The target is COQ4 from Bacteroidota, a protein of ubiquinone biosynthesis. The site considered here is built from several helices and their connecting loops, and it presents a mixture of hydrophobic and charged side chains. The binder is a 94-residue minibinder. All structures and all changes in binding described here come from calculation, not experiment.

Target sequence: MKNIRKRIMTYLAHEIALPYFRLMRKGYKFPYTVKQLQRFPDGTVGKELFHFFMNNKLDMLPYYEKHDIKHVVLGYPPTEEGEVSLQCFMLANGRITFPVLFSVMVGLIIMPDKWNVFSKAWKRGRTTHSLKNLDWFGLVPQQLNIVTNKIFQP

Starting binder sequence: SEEEEDEEIAEEIEERFEELLEEGFTMRESLERLLNENPRDLYTFLRVRDDRPGFDFDAYAEDVGGSPREVALRYIDQFEKRAESFFGPFFPDN

Modelled complex:
């Protein structure tokens, strides 16, 4: 049954891993392993990314690397509130895509008690220089405090 | 060739998934059954169909350690954790 075979691939790619499989055909390689991240000097984005994985008990997964770097650099935790805050920041910063809009809309609906938190993230993104062309992977060897000073400098 | 053999293995796993789904098993139940039946072929399927740059499944398996079954379950659980987190399917773009 061709339809069922397509459903298996759709389940793995679409319902559980859709962005994963779609990005796999379009994405850039992340050039570091977890062991290499561990070896970066203290205070670098790379070292903090390693800590992010360890502290949150997350494995580094394909095509999530850029998103996880955003968690580290923007300072939003990998919680539901933190994920929506991250998308609010990115939306206000100028990343206007369906995934970002959908994530923000659903987050506003299901977490109305967190609107003040999301508003703060939105305002922060609005006052931040556009990150549209930022090379997120290129930040890994850099000192996090230097990166955040550049990004959030008025 | 090794690439042709891997593709044949992946196709066999896909057909086995189809059979399990037709029998009424959920996707997760089907994956767990495949892990019990032939975990190395499931690894091959994941590697072949998970054609992503930069991720080395063999290196991941070596890093986490354990039996092939334990590694595959960990990979599936981690991926599901991200995909079932609030907006997981959209995170790679954002």
């Amino acid at each position: 049954m061709k339809n069922i075979r397509k459903r298996i691939m759709t389940y793995l790619a679409h319902e559980i891993a859709l962005p994963y499989f779609r990005l796999m055909r379009k994405g850039y390689k992340f050039p570091y392993t977890v062991k290499q991240l561990q070896r970066f000097p203290d205070g670098t984005v790379g070292k903090e990314l390693f800590h992010f994985f360890m502290n949150n008990k997350l494995d580094m997964l394909p095509y999530y690397e850029k998103h996880d770097i955003k968690h580290v650099v923007l300072g939003y935790p990998p919680t539901e509130e933190g994920e929506v805050s991250l998308q609010c920041f990115m939306l206000a910063n100028g990343r206007i895509t369906f995934p970002v809009l959908f994530s923000v809309m659903v987050g506003l609906i299901i977490m109305p008690d967190k609107w003040n938190v999301f508003s703060k993230a939105w305002k922060r993104g609005r006052t931040t220089h556009s990150l549209k062309n930022l090379d997120w992977f290129g930040l890994v060897p850099q000192q996090l405090n230097i990166v955040t000073n550049k990004i959030f400098q008025p | 060739s090794e690439e042709e053999e891997d593709e044949e293995i992946a196709e066999e796993i896909e057909e086995r998934f189809e059979e399990l789904l037709e029998e009424g098993f959920t996707m997760r139940e089907s994956l767990e059954r495949l892990l019990n039946e032939n975990p190395r072929d499931l690894y091959t399927f994941l590697r072949v169909r998970d054609d992503r740059p930069g991720f080395d499944f063999d290196a991941y398996a070596e890093d986490v350690g354990g039996s092939p079954r334990e590694v595959a379950l960990r990979y599936i659980d981690q991926f599901e954790k991200r995909a079932e987190s609030f907006f997981g399917p959209f995170f790679p773009d954002n």

Each variant carries one or two replacements in the binder and is compared with the template, the best design so far. The first template is the starting binder, which cannot be placed reliably on the target.

The first variant combines F55W, in a loop, with R82L, in helix 5, and predicted affinity decreases. One replacement enlarges an aromatic ring and the other removes a positive charge, but neither complex is defined well enough for contacts to explain the result.

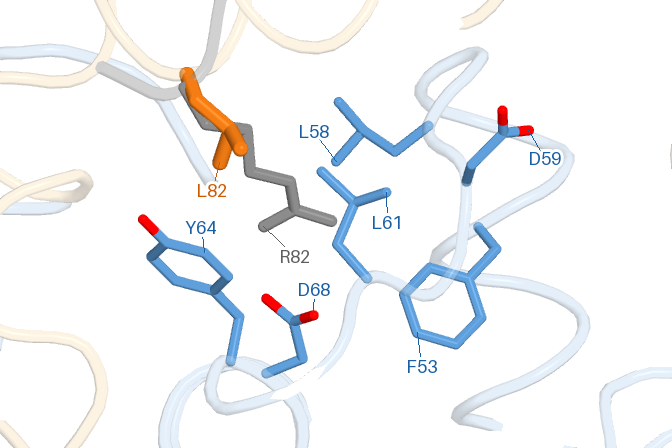
R82L near target L58, D59, L61, Y64 and D68, with the old side chain gray, the new one orange and target residues blue. The close-ups each come from a single predicted structure, whose polar contacts are dashed; the discussion ignores those that don't recur across predictions.

Pairing M27E, in helix 2, with R82Y is predicted to be deleterious. Again the binding mode is uncertain, and the effects of adding a carboxylate and exchanging arginine for a ring cannot be separated.

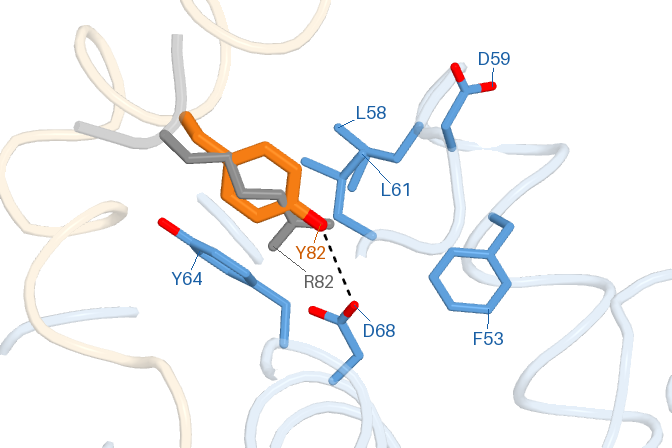
R82Y near target L58, D59, L61, Y64 and D68.

P53A, in helix 3, is predicted to stabilize the complex. The binder now has a defined placement, with A53 against target Y63. Alanine restores the backbone NH that proline lacks, which may let the helix settle against the target. This variant becomes the template.

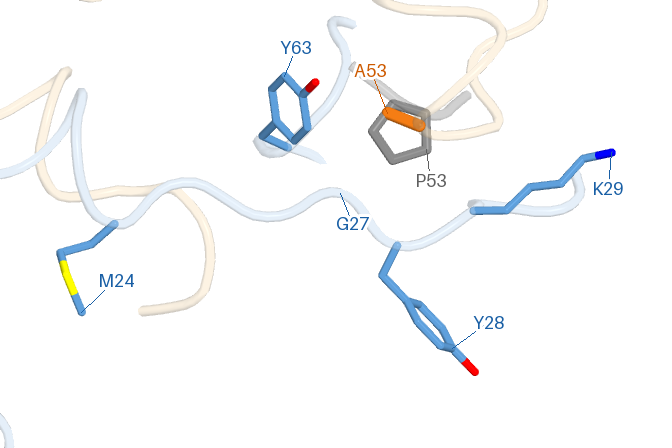
P53A with target M24, K29 and Y63.

The loop replacement F91W is predicted to be neutral. Phenylalanine touches target Y64, H67 and E83. Tryptophan keeps H67, hydrogen-bonds to E83 and reaches Q87 and S103, but leaves Y64. The gains and the loss apparently balance, and the template keeps F91.

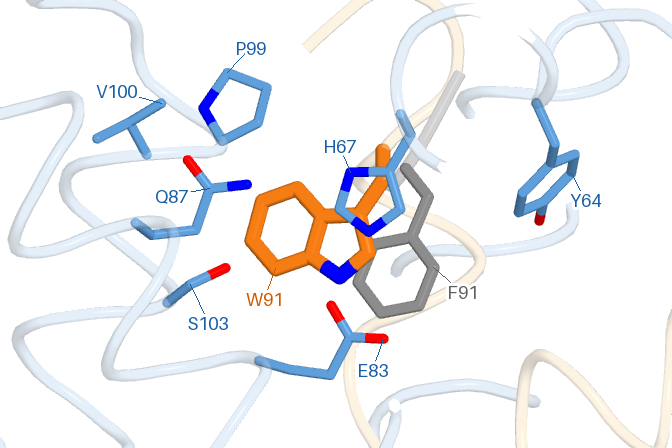
F91W with target Y64, H67, E83, Q87 and S103.

E18A, in helix 1, is predicted to diminish binding. Binder E18 forms a salt bridge with target R22, which a methyl group cannot supply. The variant's placement becomes uncertain, suggesting that this charge pair helps to position the helix.

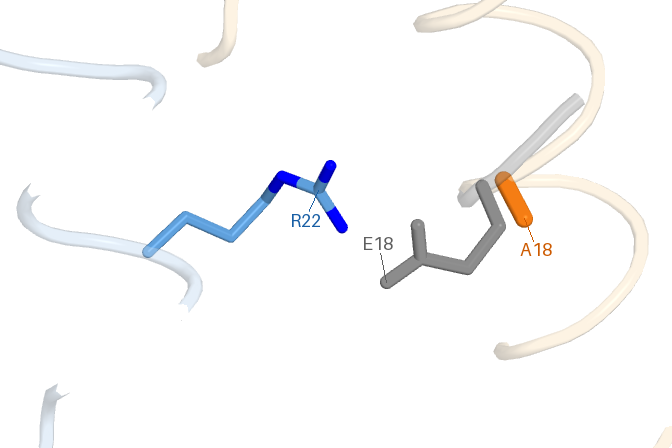
E18A beside target R22, with the variant superimposed on the earlier design's pose.

With D50S in helix 3 and A83M in helix 5, predicted affinity increases greatly. Position 50 stays at the margin, grazing target P62 with either side chain. A83 has no persistent contact, whereas the longer methionine reaches target A13. Elsewhere, binder F17 gains target A17 and L18, although binder F79 loses L61 and Y64. Added hydrophobic contact is a plausible cause, but neither replacement is tested alone. Both enter the template.

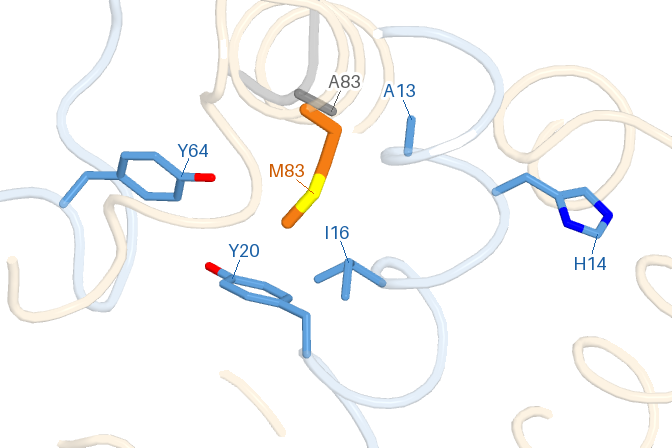
A83M with target A13, H14, I16 and Y20.

E18H together with R74V, in helix 5, is predicted to destabilize the complex severely. Histidine still touches target L18 and hydrogen-bonds to R22, but the salt bridge is gone. Valine likewise gives up the bridge from R74 to target D59. Losing charge pairs on separate helices probably outweighs the backbone hydrogen bonds gained around binder R52 and G54.

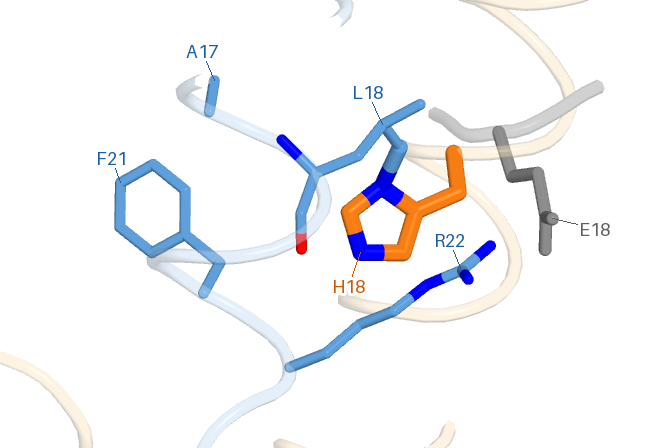
E18H with target A17, L18, F21 and R22.

The combination of F25Y, in a loop, and F79L, in helix 5, is predicted to be beneficial. Position 25 hydrogen-bonds to target H14 through its backbone both before and after, so the new hydroxyl has no evident role. L79 keeps target Y20 and F21 while exchanging A17 for L61. Binder L31 also meets F21, and binder D93 pairs with target R25. The smaller leucine may allow a closer fit, though the credit belongs to the pair. Both replacements are carried forward.

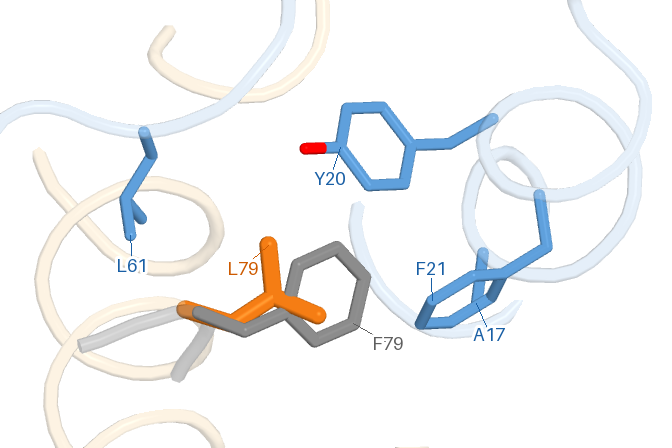
F79L with target A17, Y20, F21 and L61.

Predicted affinity decreases with Y60V, in helix 4. Tyrosine lies against target D59 and hydrogen-bonds to it, whereas the short, nonpolar valine only brushes it. Binder R49 also loses its hydrogen bond to the backbone of target F21 and approaches the like-charged R25. Reach and a polar tip both seem useful at position 60.

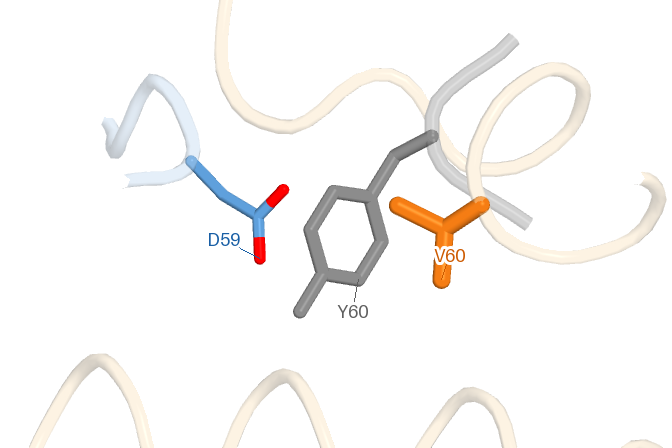
Y60V beside target D59, with the old binder superimposed on the new pose.

F17Y, in helix 1, is predicted to be deleterious. Phenylalanine contacts target A17, L18 and F21, but tyrosine retains only F21. A hydroxyl is costly to bury without a partner, which may explain why the ring withdraws from this nonpolar patch.

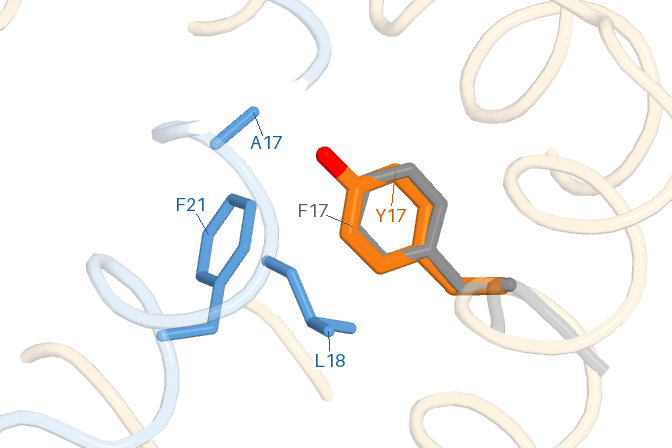
F17Y with target A17, L18 and F21.

Combining the loop replacement G54E with M83Y is predicted to diminish binding sharply. Glycine skims target K29 and F30, while glutamate lies against K29 and gains a salt bridge to K26. Position 83 moves from target Y20, its partner in this template, to L18, and binder L21, T26 and L31 lose contacts. The rigid ring or the loss of glycine's flexibility may disturb the fit by more than the new bridge repays.

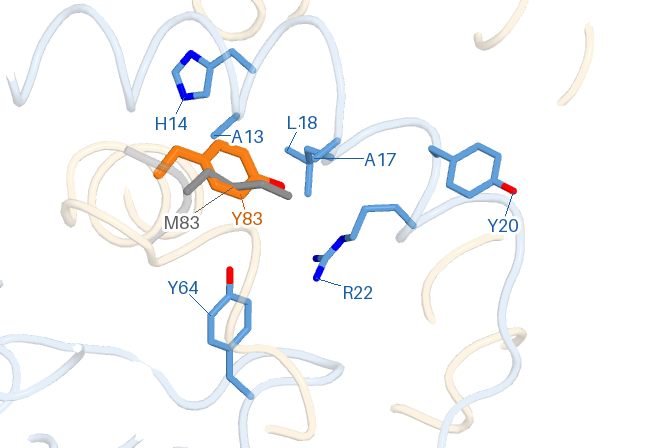
M83Y with target A13, L18 and Y20.

A53Q with the loop replacement P89L is predicted to be strongly deleterious. Glutamine stays against target P62 and Y63 but loses alanine's backbone hydrogen bond to R25. Leucine adds target A13 to proline's contacts with L12 and I16. Meanwhile, binder E14 loses its salt bridge to R22, and F17 leaves target A17 and L18, so local bulk seems to displace a distant helix.

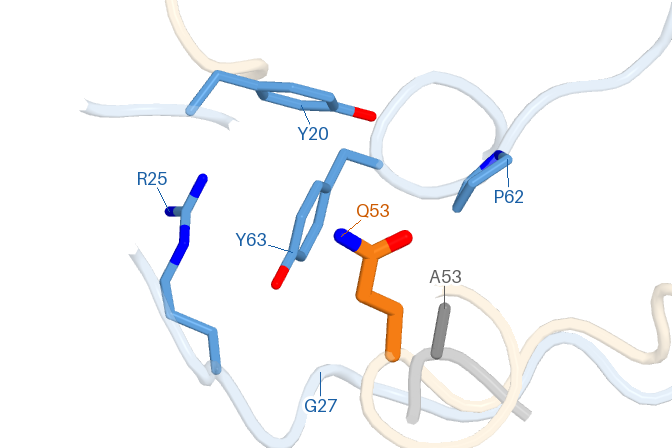
A53Q with target R25, P62 and Y63.

Predicted affinity decreases steeply when E14L, in helix 1, accompanies F45I, in helix 3. Leucine touches target F21 and R22 but cannot form glutamate's salt bridge, although binder E11 takes up a bridge to R22. Isoleucine loses the contact of F45 with target F21, and binder L46 and R49 lose that ring too. Dismantling the cluster around F21 probably contributes.

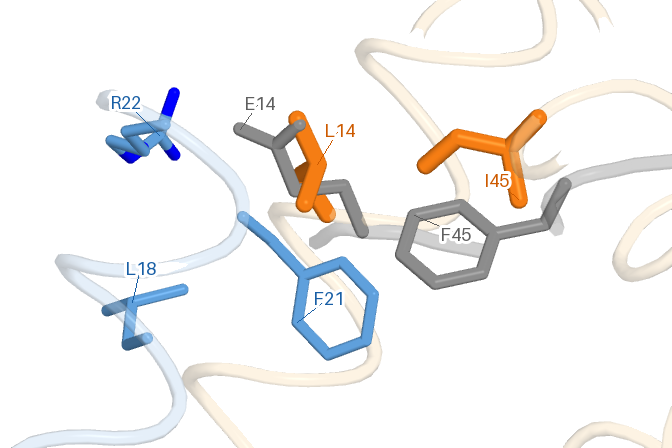
E14L and F45I with target L18, F21 and R22.

F87S, in a loop, leaves predicted affinity essentially unchanged. The phenyl ring contacts target M9, F102, S103 and V106, whereas serine touches H67 instead. Binder M83 gains target A13 and A17, which may compensate, but the contacts do not fully explain this tolerance. The template retains F87.

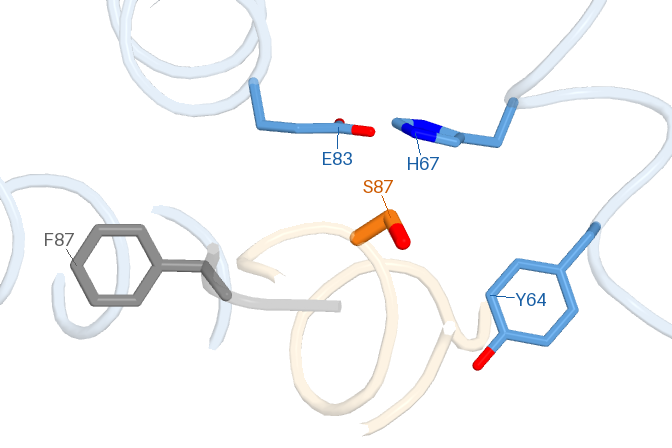
F87S with target Y64, H67 and E83, the old binder being superimposed on the new pose.

F45W plus A53Y, both in helix 3, is predicted to destabilize the complex markedly. Tryptophan fails to keep the contact with target F21. Tyrosine reaches target M24, R25 and Y63 and hydrogen-bonds to the F21 backbone, but it gives up P62 and the backbone bond to R25. Binder F17 also leaves target A17 and F21. The larger rings may crowd this region.

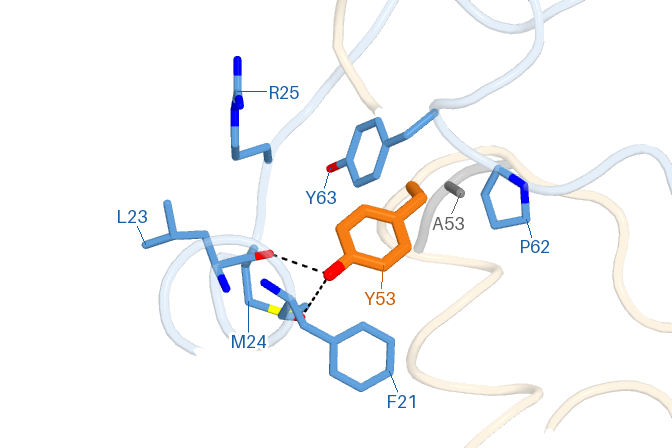
A53Y with target F21, M24, R25, P62 and Y63.

R82M alone is predicted to cause a large decrease in affinity. Arginine lays its chain along target L58, L61 and Y64, while its charged tip bonds to the D59 backbone and forms a salt bridge with D68. Methionine keeps only L61 and Y64, and neighboring binder Q78 loses target K57 and L58. A hydrophobic chain appears insufficient without the polar tip.

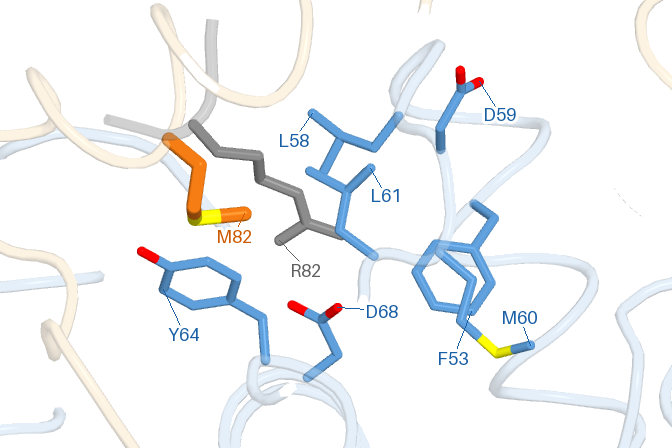
R82M with target L58, D59, L61, Y64 and D68.

A53I together with the loop replacement P92S is predicted to diminish binding greatly. Isoleucine loses target P62 and the backbone bond to R25, and scarcely reaches Y63. Proline sits among target Y20, Y63 and Y64, whereas serine only skirts the latter two. Branching at position 53 and a looser, more polar loop could each be responsible.

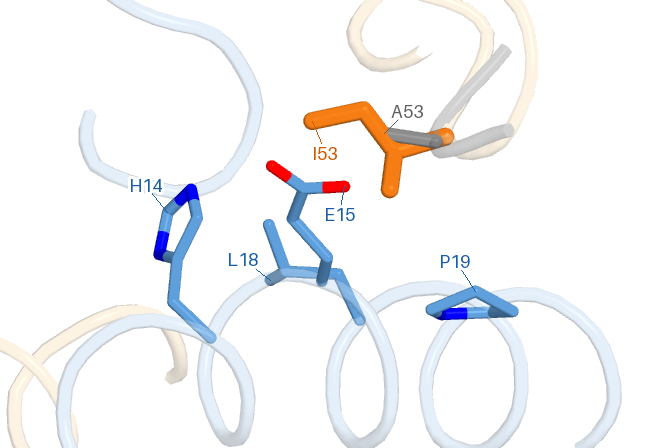
A53I with target H14, E15, L18 and P19, the old binder being superimposed on the new pose.

The best design overall carries F25Y, D50S, P53A, F79L and A83M. Its interface is modelled with confidence, and its predicted binding is far stronger than that of the starting binder.

Final binder sequence: SEEEEDEEIAEEIEERFEELLEEGYTMRESLERLLNENPRDLYTFLRVRSDRAGFDFDAYAEDVGGSPREVALRYIDQLEKRMESFFGPFFPDN

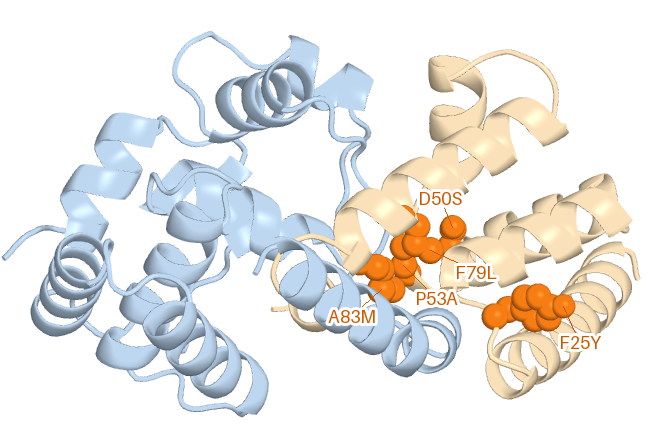
The final complex, with the target pale blue, the binder pale orange and the side chains that differ from the start as orange spheres.

The predictions favor a binder that surrounds target Y20 and F21 with well-fitted hydrophobic side chains: phenylalanine at binder positions 17 and 45, leucine at 79 and methionine at 83. Around this core they favor complementary polar groups, with binder E14 and E18 facing target R22, Y60 and R74 facing D59, and R82 spanning L61 and Y64 to reach D68. The evidence is most direct for F17, E18, Y60 and R82, each of which is replaced on its own.

Alanine is the preferred residue at binder position 53, beside target P62 and Y63, although the larger alternatives appear only alongside other replacements. The binder's C-terminal loop covers further hydrophobic surface, with P92 among the target tyrosines, and it tolerates serine at 87 or tryptophan at 91. The predictions argue against removing the charge pairs, adding a hydroxyl at 17, returning proline to 53, or introducing bulk that gains local contacts while loosening helix 1 from the target.